# Reading a minibinder interface against a DUF4440 domain, one variant at a time

The target was a DUF4440 domain-containing protein, and the binder was a 78-residue helical minibinder. Every structure and outcome here was predicted by a computer model; none has been tested in the laboratory.

Target sequence: MDQSLVDRMWEYLNAGLAMDVEALDALYDPEFENVRFDGAGQVVTLVKEQFMARFRAVRAQGQRVGETLDDVSFLTTSEYGGQGTIVMRRAEEGVPVLYTFVWRREQGRWTTLVREFTFEQDLSGLLAMVRAAG

Starting design: RSSFAYYVFAFIHKLKNGSPEDLKFTFEFLKENGYKLTEEDRSYFSEETLEEIAKEEGNPEVAKRVKVFKELLEEYEE

Backbone model:
């Protein structure tokens, strides 16, 4: 387990919990994609613009996207070709979710979150929102 | 836009850039939560395709991950 990548993940998660939109904007790669899968074989791809728009909207309403990080577990890390991969498990309202985050390393630092793959239970609500917006 | 294509993409990343532990945790999660790997999903991970990935990368660690993945895929029951 690479502790420097784990520490960077905590910085990212805490920035999200604090609604630190400027910090989040700086760490997401411009071409960041989050591919999410559910148990019924549904898939959705979200991009940086969608993530940032949500964070900005929620903060403008005086609200937060989450309340705690007590359910977070880091399972493993790996590094190849200047990228680090970290696998994280959560239990969101008792429902397990598995995350994979990919970070770019530059000059010994984890600078940029470049990709996420997320397995969760049910994407039906999110898919409805995405299709209505399009 | 096919959901199937994105499953393949996630596993190809883990084969090329992940670890044996990453693959094991991913398959454990799929089993715990009743995920089904369809016959079409399995067809994208043919012996020929996996060997091409291992050779194309030229990295012994990728070949090791391909071996682990094949074992996990063979053991996976719906």
């Amino acid at each position: 387990m690479d502790q420097s990548l784990v520490d960077r993940m905590w910085e990212y998660l805490n920035a999200g919990l604090a609604m630190d939109v400027e910090a989040l904007d700086a760490l997401y790669d411009p071409e960041f994609e989050n591919v999410r899968f559910d148990g019924a074989g549904q898939v959705v791809t979200l991009v940086k613009e969608q993530f940032m728009a949500r964070f900005r909207a929620v903060r403008a309403q005086g609200q937060r996207v989450g309340e705690t990080l007590d359910d977070v577990s880091f399972l493993t890390t790996s590094e190849y070709g200047g990228q680090g991969t970290i696998v994280m498990r959560r239990a969101e309202e008792g429902v397990p979710v598995l995350y994979t985050f990919v970070w770019r390393r530059e000059q010994g630092r984890w600078t940029t979150l470049v990709r996420e793959f997320t397995f969760e239970q049910d994407l039906s609500g999110l898919l409805a929102m995405v299709r209505a917006a399009g | 836009r096919s959901s199937f294509a994105y499953y393949v993409f996630a596993f190809i990343h883990k084969l090329k850039n992940g670890s044996p532990e990453d693959l094991k945790f991913t398959f454990e999660f799929l089993k715990e939560n009743g995920y089904k790997l369809t016959e079409e999903d399995r067809s994208y991970f043919s012996e020929e395709t996996l060997e091409e990935i291992a050779k194309e990368e030229g990295n012994p660690e990728v070949a090791k991950r391909v071996k682990v993945f094949k074992e996990l895929l063979e053991e996976y029951e719906e």

The starting design laid its first two helices across strands of the target. On helix 1, the binder's Tyr6, Tyr7 and Ala10 packed around the target's Phe37, with Val43, Phe117 and Phe119 close by. On helix 2, Phe25 covered the target's Leu75 and Thr76, while Phe29 sat among Pro96, Val97, Leu98 and Phe119.

Polar contacts surrounded this greasy center. The binder's Ser3 and Tyr7 hydrogen-bonded to the backbone of the target's Gly41 and Asp38, His13 to Thr85, and Lys14 to Thr100. Glu32 formed a salt bridge with the target's Arg89, and Asn33 hydrogen-bonded to Gln121. In the loop after helix 2, Tyr35 packed on Asp38, Gly39 and Phe119 and hydrogen-bonded to the backbone of Glu120.

Each variant below was built on the best design so far, called the reference, and compared with it.

## 1. Tyr6Phe

Once Tyr6Phe was made, the binder was predicted to grip the target about as tightly as the reference did, so the reference stayed as it was. Tyr6, on helix 1, had packed on the target's Phe37 and Val43. Phe6 kept both contacts and added Val35. The substitution removed only a hydroxyl that had made no hydrogen bond to the target, which probably explains the small effect.

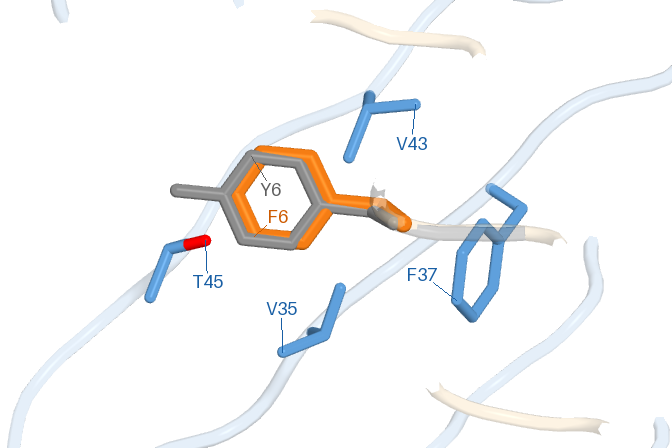
Close-up of Tyr6Phe, with the old side chain in gray, the new one in orange, and the target's Val35, Phe37, Val43 and Thr45 in blue. These views use one predicted model apiece and draw its polar contacts as dashes; the text follows the consensus of the predictions, so the two can differ.

## 2. Tyr7Asp + Phe9Met + Glu32Arg

Predicted affinity class for Tyr7Asp + Phe9Met + Glu32Arg: severely compromised. The reference was kept. Tyr7 had packed on the target's Phe37 and Phe119 and bonded to the backbone of Asp38; Phe9 had only grazed Phe117; Glu32 had paired with Arg89. The model found no reliable placement for the variant, so its new contacts cannot be read. One likely problem was charge: Arg32 would face the target's Arg89, like against like. The three substitutions were not separated, however.

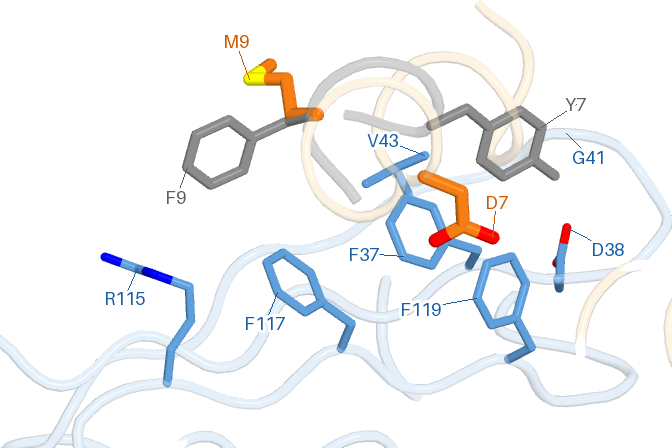
Close-up of Tyr7Asp and Phe9Met, laid onto the earlier design's pose, with the target's Phe37, Asp38, Gly41, Val43, Arg115, Phe117 and Phe119.

## 3. Glu21Val + Phe25Lys + Asn59Leu

The Glu21Val + Phe25Lys + Asn59Leu variant showed far poorer predicted binding, and the reference did not change. On helix 2, Glu21 had packed on the target's Thr76 and Phe25 on Leu75 and Thr76. Asn59, in a distant loop, had made slight contact with Tyr80. Again no dependable pose emerged. Phe25Lys put a charge where an aromatic ring had covered Leu75, a plausible source of trouble, though the shares of the three substitutions remain unknown.

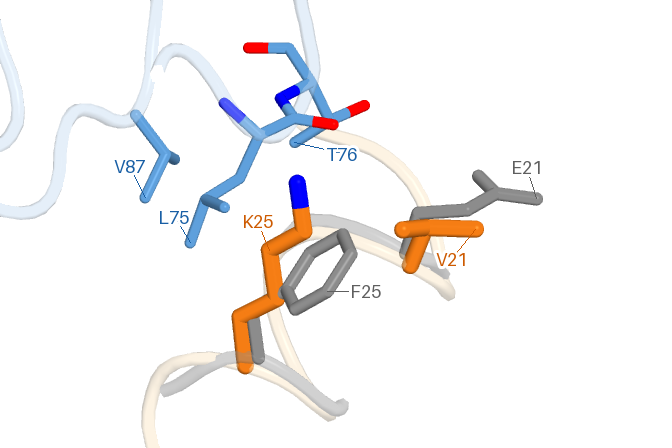
Close-up of Phe25Lys and Glu21Val, laid onto the earlier design's pose, with the target's Leu75, Thr76 and Val87.

## 4. Lys16Glu + Phe25Tyr + Phe29His

Once Lys16Glu + Phe25Tyr + Phe29His was made, the binder was predicted to grip the target far more loosely than the reference did. The reference was carried forward unaltered. Lys16, on helix 1, had only brushed the target's Tyr80. Phe25 had covered Leu75 and Thr76, and Phe29 had filled the space among Pro96, Val97, Leu98 and Phe119. The variant's position on the target was too uncertain to interpret. Histidine is more polar than phenylalanine and probably suited that greasy patch less well, but the trial did not isolate it.

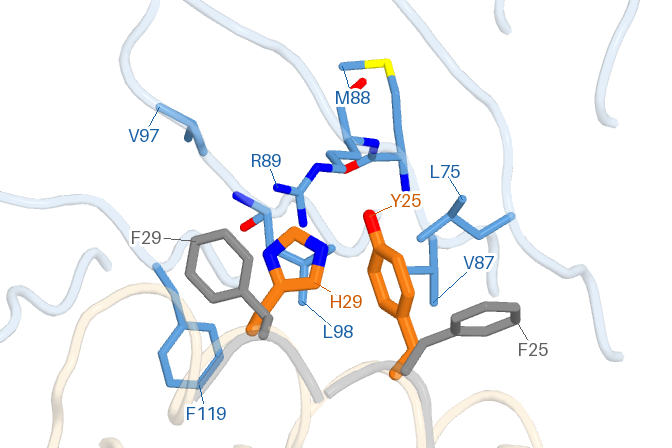
Close-up of Phe29His and Phe25Tyr, laid onto the earlier design's pose, with the target's Leu75, Val87, Met88, Arg89, Val97, Leu98 and Phe119.

## 5. Tyr7Val + Asn17His + Asn33Glu

Predicted affinity class for Tyr7Val + Asn17His + Asn33Glu: severely compromised, leaving the reference in place. Tyr7 had supplied both packing on the target's Phe37 and Phe119 and a hydrogen bond to the backbone of Asp38. Asn17, near the end of helix 1, had bonded to Ser78 through its own backbone and packed on Tyr80. Asn33 had bonded to and packed on Gln121. The model could not place this variant with confidence. Valine has neither the aromatic ring nor the hydroxyl of Tyr7, which may have contributed, but all three positions changed together.

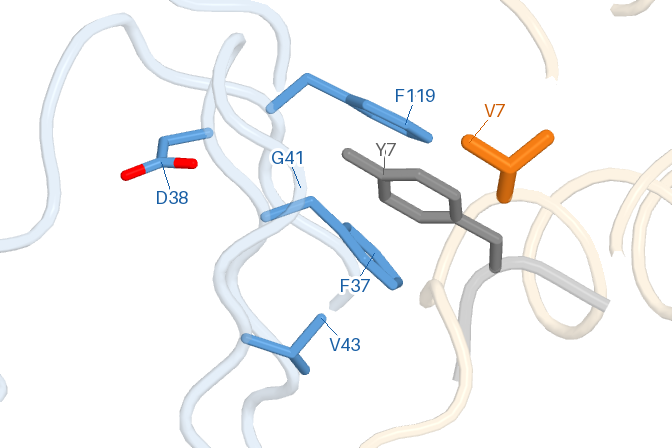
Close-up of Tyr7Val, laid onto the earlier design's pose, with the target's Phe37, Asp38, Gly41, Val43 and Phe119.

## 6. Arg1Ile + Glu57Arg

The Arg1Ile + Glu57Arg variant showed far poorer predicted binding, and the reference remained the same. Arg1, in the loop before helix 1, had made no steady contact with the target. Glu57, on helix 4, had only skimmed Tyr80. With so little contact beforehand and no trustworthy pose afterward, the contacts do not explain the size of the loss.

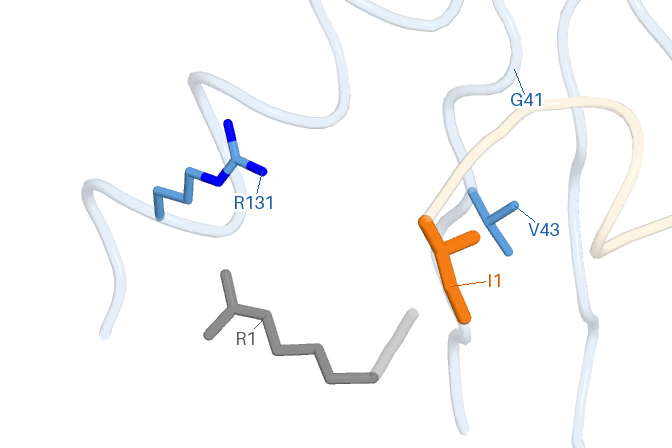
Close-up of Arg1Ile, laid onto the earlier design's pose, with the target's Gly41, Val43 and Arg131.

## 7. Tyr6Ile + Ala10Val + Asn17Val

Once Tyr6Ile + Ala10Val + Asn17Val was made, the binder was predicted to grip the target more tightly than the reference did, and this variant became the new reference. Ile6 packed on the target's Val35, Phe37 and Val43. Val10 kept Phe37 and Phe117 but lost Phe119. Val17 still packed on Tyr80 and kept its backbone hydrogen bond to Ser78, a bond that does not depend on the side chain. Elsewhere, Tyr7 lost its hydrogen bond to the backbone of Asp38. The gain may reflect the greasier face of helix 1, but it belongs to the set, not to any one substitution.

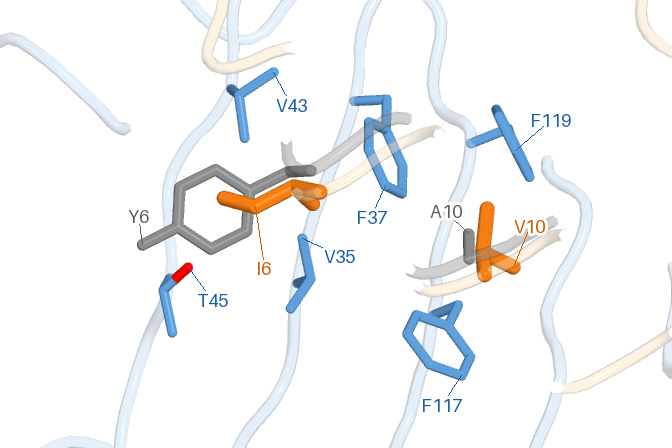
Close-up of Tyr6Ile and Ala10Val, with the target's Val35, Phe37, Val43, Thr45, Phe117 and Phe119.

## 8. Tyr35Phe

Predicted affinity class for Tyr35Phe: improved, making this variant the new reference. In the loop after helix 2, Tyr35 had packed on the target's Asp38, Gly39 and Phe119 and hydrogen-bonded to the backbone of Glu120. Phe35 gave up that bond, kept the packing and added packing on Glu120. Because this was a single substitution, the predicted gain can be assigned to it. The likely reason is that the ring mattered more here than the polar hydroxyl.

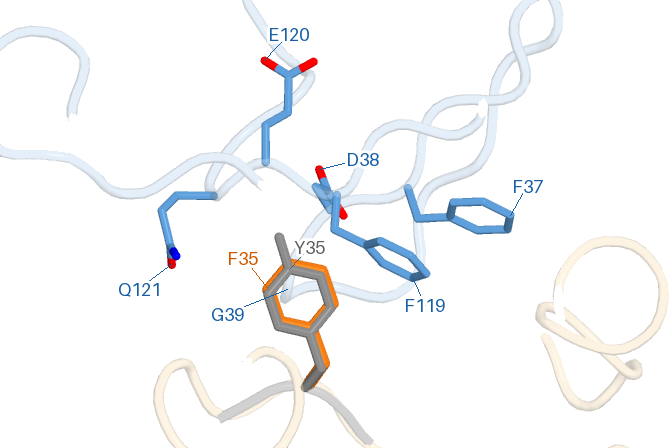
Close-up of Tyr35Phe, with the target's Phe37, Asp38, Gly39, Phe119, Glu120 and Gln121.

## 9. Ile6Ala + Phe9Glu + Asn33Glu

The Ile6Ala + Phe9Glu + Asn33Glu variant showed better predicted binding and became the new reference. Ala6 kept the target's Phe37 and Val43 but lost Gly41. Phe9 had packed on Arg115 and Phe117; Glu9 still packed on Phe117 and now formed a salt bridge with Arg115, although it also lay near the target's own Glu33, a like charge. The binder's residue 33 exchanged its contacts with Gln121 for packing on Pro96. Separately, the binder's Arg1 gained a salt bridge with the target's Glu33, and Val17 gained packing on Gln83. The new pairing of opposite charges at Arg115 is a reasonable explanation, but not one tested alone.

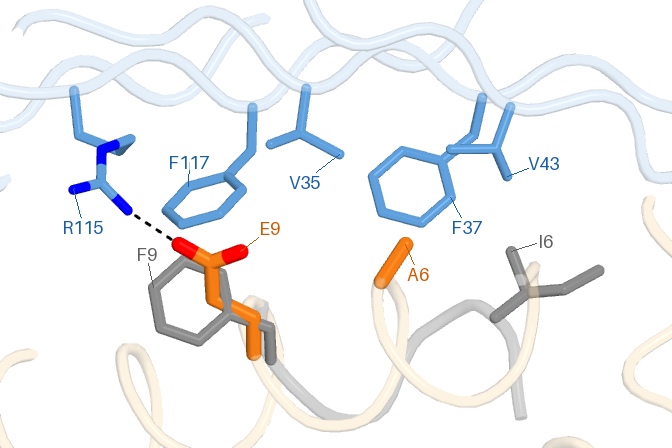
Close-up of Ile6Ala and Phe9Glu, with the old binder laid onto the new pose and the target's Val35, Phe37, Val43, Arg115 and Phe117.

## 10. Glu21Tyr + Phe29Leu + Leu30Tyr

Once Glu21Tyr + Phe29Leu + Leu30Tyr was made, the binder was predicted to grip the target far more loosely than the reference did, so the reference stood. All three sites lie on helix 2. Glu21 had packed on the target's Thr76, Leu30 on Phe119, and Phe29 on Arg89, Pro96, Val97, Leu98 and Phe119. No confident arrangement was predicted for the variant. Leucine is greasy but lacks phenylalanine's aromatic ring, so it may have filled the Phe29 site poorly; the other two substitutions could equally have been at fault.

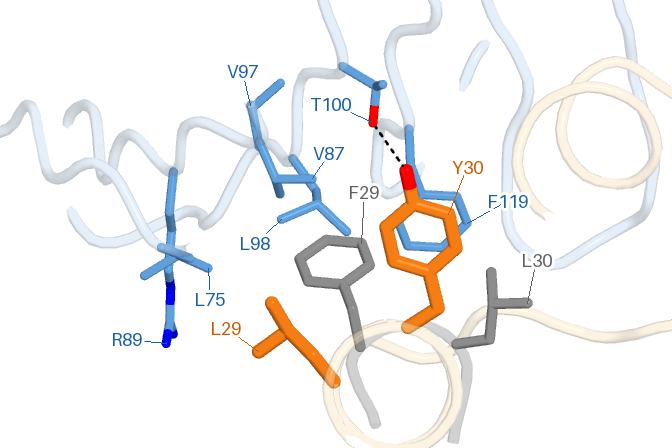
Close-up of Phe29Leu and Leu30Tyr, with the target's Leu75, Val87, Arg89, Val97, Leu98, Thr100 and Phe119.

## 11. Asp22Ala

Predicted affinity class for Asp22Ala: severely compromised, with no change of reference. Asp22, on helix 2, had packed on the target's Val87. Ala22 made only slight contact with Val87 and Thr76. Other contacts shifted too: Arg1 lost its salt bridge with the target's Glu33, and His13 lost its hydrogen bond to Thr85 and its packing on Val102, while Val17 gained packing on Thr85. This variant tested Asp22 alone, so the large predicted loss follows from replacing it. The smaller side chain explains the weaker local contact, but not clearly the changes farther away.

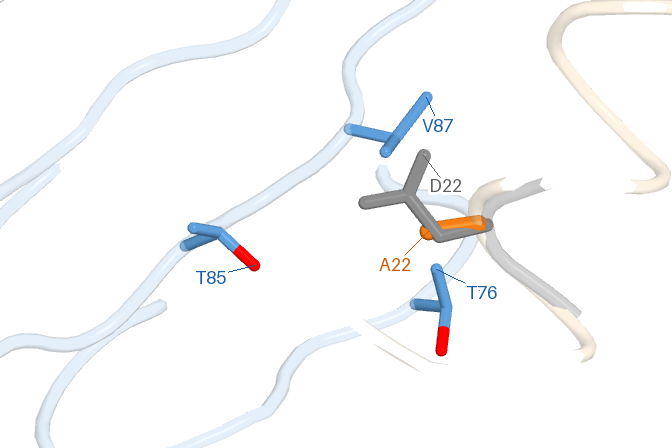
Close-up of Asp22Ala, with the target's Thr76, Thr85 and Val87.

## 12. Ser3Val + Asp41Val

The Ser3Val + Asp41Val variant showed essentially unchanged predicted binding, and the reference was retained. Ser3, at the start of helix 1, had by now only light contact with the target's Gly41 and Val43; Val3 packed on Val43. Residue 41, on helix 3, touched nothing on the target before or after. Glu9 was no longer close to the target's Glu33, but Arg1 came near Arg115, another like charge. The small greasy contact gained by Val3 brought no visible benefit.

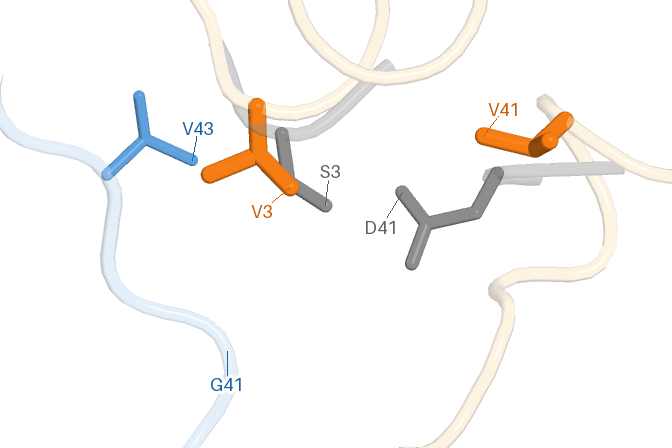
Close-up of Ser3Val and Asp41Val, with the target's Gly41 and Val43.

## 13. Asp41Val + Arg65Asn

Once Asp41Val + Arg65Asn was made, the binder was predicted to grip the target more tightly than the reference did, and this variant became the new reference. Neither residue 41, on helix 3, nor residue 65, on helix 5, had steady contact with the target in either design. At the interface, Glu9 again moved out of range of the target's Glu33, Arg1 approached Arg115, and Val10 lost Phe119. These mixed changes do not explain the gain, and the pair cannot be divided into separate contributions.

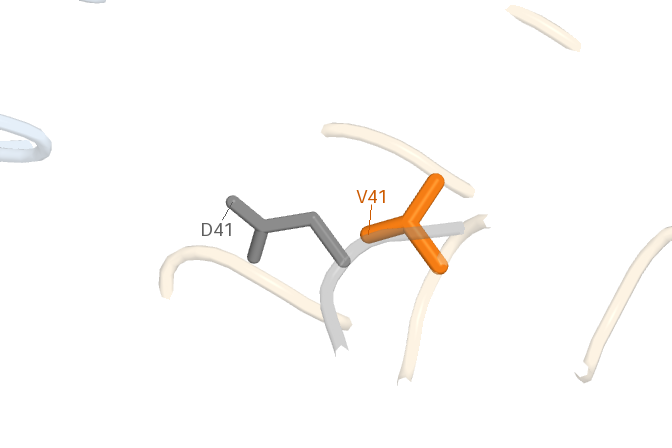
Close-up of Asp41Val, where no target residue is near enough to be drawn.

## 14. Gly34Asp

Predicted affinity class for Gly34Asp: unaltered, and so was the reference. Gly34, in the loop beside Phe35, had made only slight contact with the target's Gly39, and Asp34 did the same. Val10 regained packing on Phe119, with no clear effect on the prediction. The new charge probably mattered little because it met so little of the target.

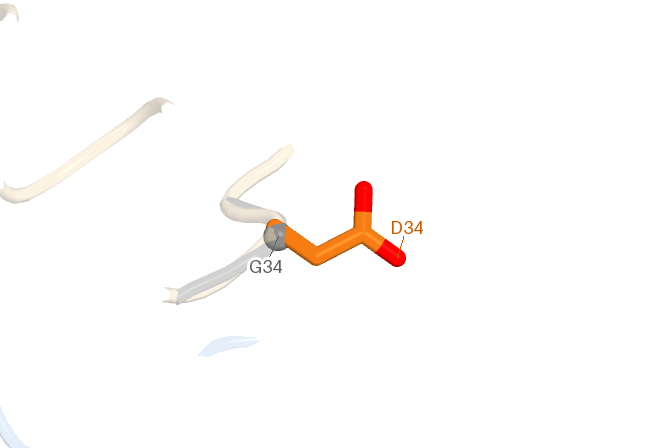
Close-up of Gly34Asp, where no target residue is near enough to be drawn.

## 15. Ala6Asp + Phe25Leu + Glu33Thr

The Ala6Asp + Phe25Leu + Glu33Thr variant showed far poorer predicted binding, and the reference was unchanged. Asp6 packed on the target's Val35, Phe37 and Val43, Leu25 kept Leu75 and Thr76, and Thr33 moved from Pro96 to Gln121. Ser3 gained Val43 and Val10 gained Phe119, while Tyr7 lost its packing on Phe119 and Lys14 its packing on Thr100. Arg1 also moved away from Arg115. A charged aspartate among greasy target residues is a likely liability, though the other two substitutions may have contributed.

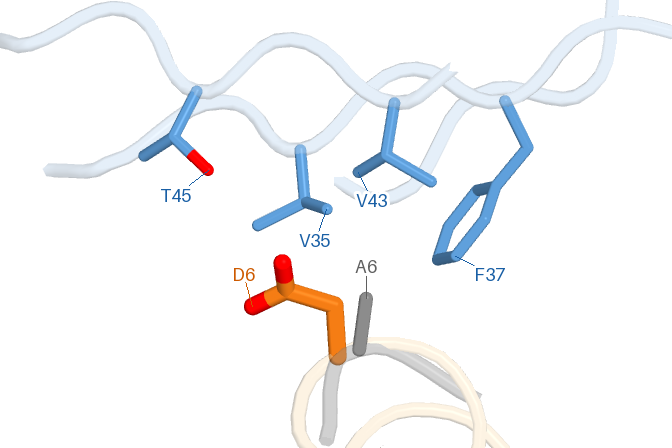
Close-up of Ala6Asp, with the target's Val35, Phe37, Val43 and Thr45.

## 16. Ala6Ser + Lys14Tyr + Glu21Lys

Once Ala6Ser + Lys14Tyr + Glu21Lys was made, the binder was predicted to grip the target more loosely than the reference did, and the reference was kept. Ser6 held Phe37 but lost Val43. Tyr14 preserved both the hydrogen bond to and the packing on the target's Thr100, and Lys21 still packed on Thr76. Nearby, Val17 exchanged Gln83 for Tyr80, Asp22 gained a hydrogen bond to Ser78, and Glu9 again lay close to the target's Glu33. The more polar Ser6 may have suited its greasy surroundings less well, but the trial did not isolate it.

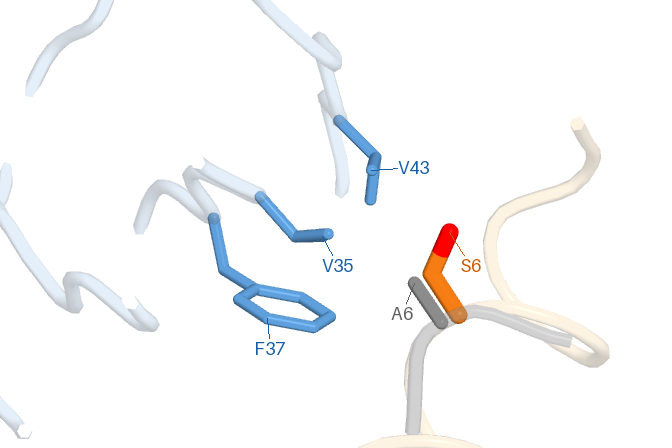
Close-up of Ala6Ser, with the target's Val35, Phe37 and Val43.

## The overall best design

The best design overall was the reference set by Asp41Val + Arg65Asn. Its predicted binding was far better than that of the starting design.

Final design: RSSFAAYVEVFIHKLKVGSPEDLKFTFEFLKEEGFKLTEEVRSYFSEETLEEIAKEEGNPEVAKNVKVFKELLEEYEE

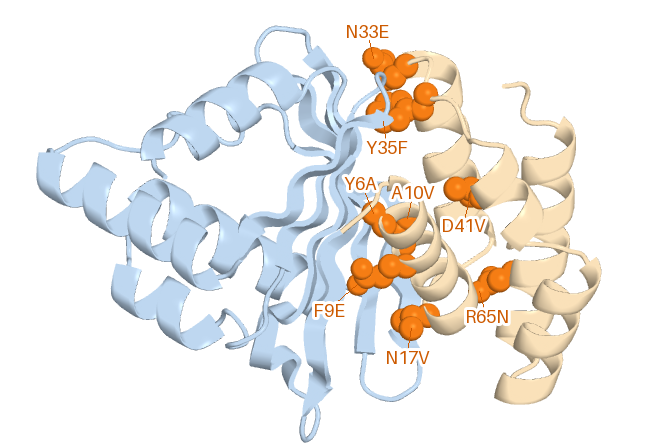
The whole final complex, with the target in pale blue, the binder in pale orange, and the side chains that differ from the start shown as orange spheres.

## What this target wants from a binder

The predictions favor a greasy center carried by two helices. On helix 1, position 6 tolerated several uncharged, mostly greasy side chains, ending with alanine; the variants with aspartate or serine there fared worse, always alongside other changes. Tyr7 is best kept, since both variants that replaced it did far worse. On helix 2, Phe25 and Phe29 deserve the same caution: every variant that changed either one lost heavily, though never as a single substitution.

The clearest evidence comes from substitutions made alone. They favor keeping Asp22 and placing phenylalanine, rather than tyrosine, at position 35.

Around the rim, charge should complement the target. An acidic residue at position 9 can pair with the target's Arg115, and Glu32 with its Arg89. Position 33 is less settled, because glutamate appeared there in both a losing and a winning combination.

The predictions therefore advise against putting charge into the greasy center, trimming the helix 2 aromatics, or placing like charges face to face. They also caution against judging by contacts alone: Asp41Val + Arg65Asn helped without touching the target, and Arg1Ile + Glu57Arg hurt although neither original residue had made more than slight contact.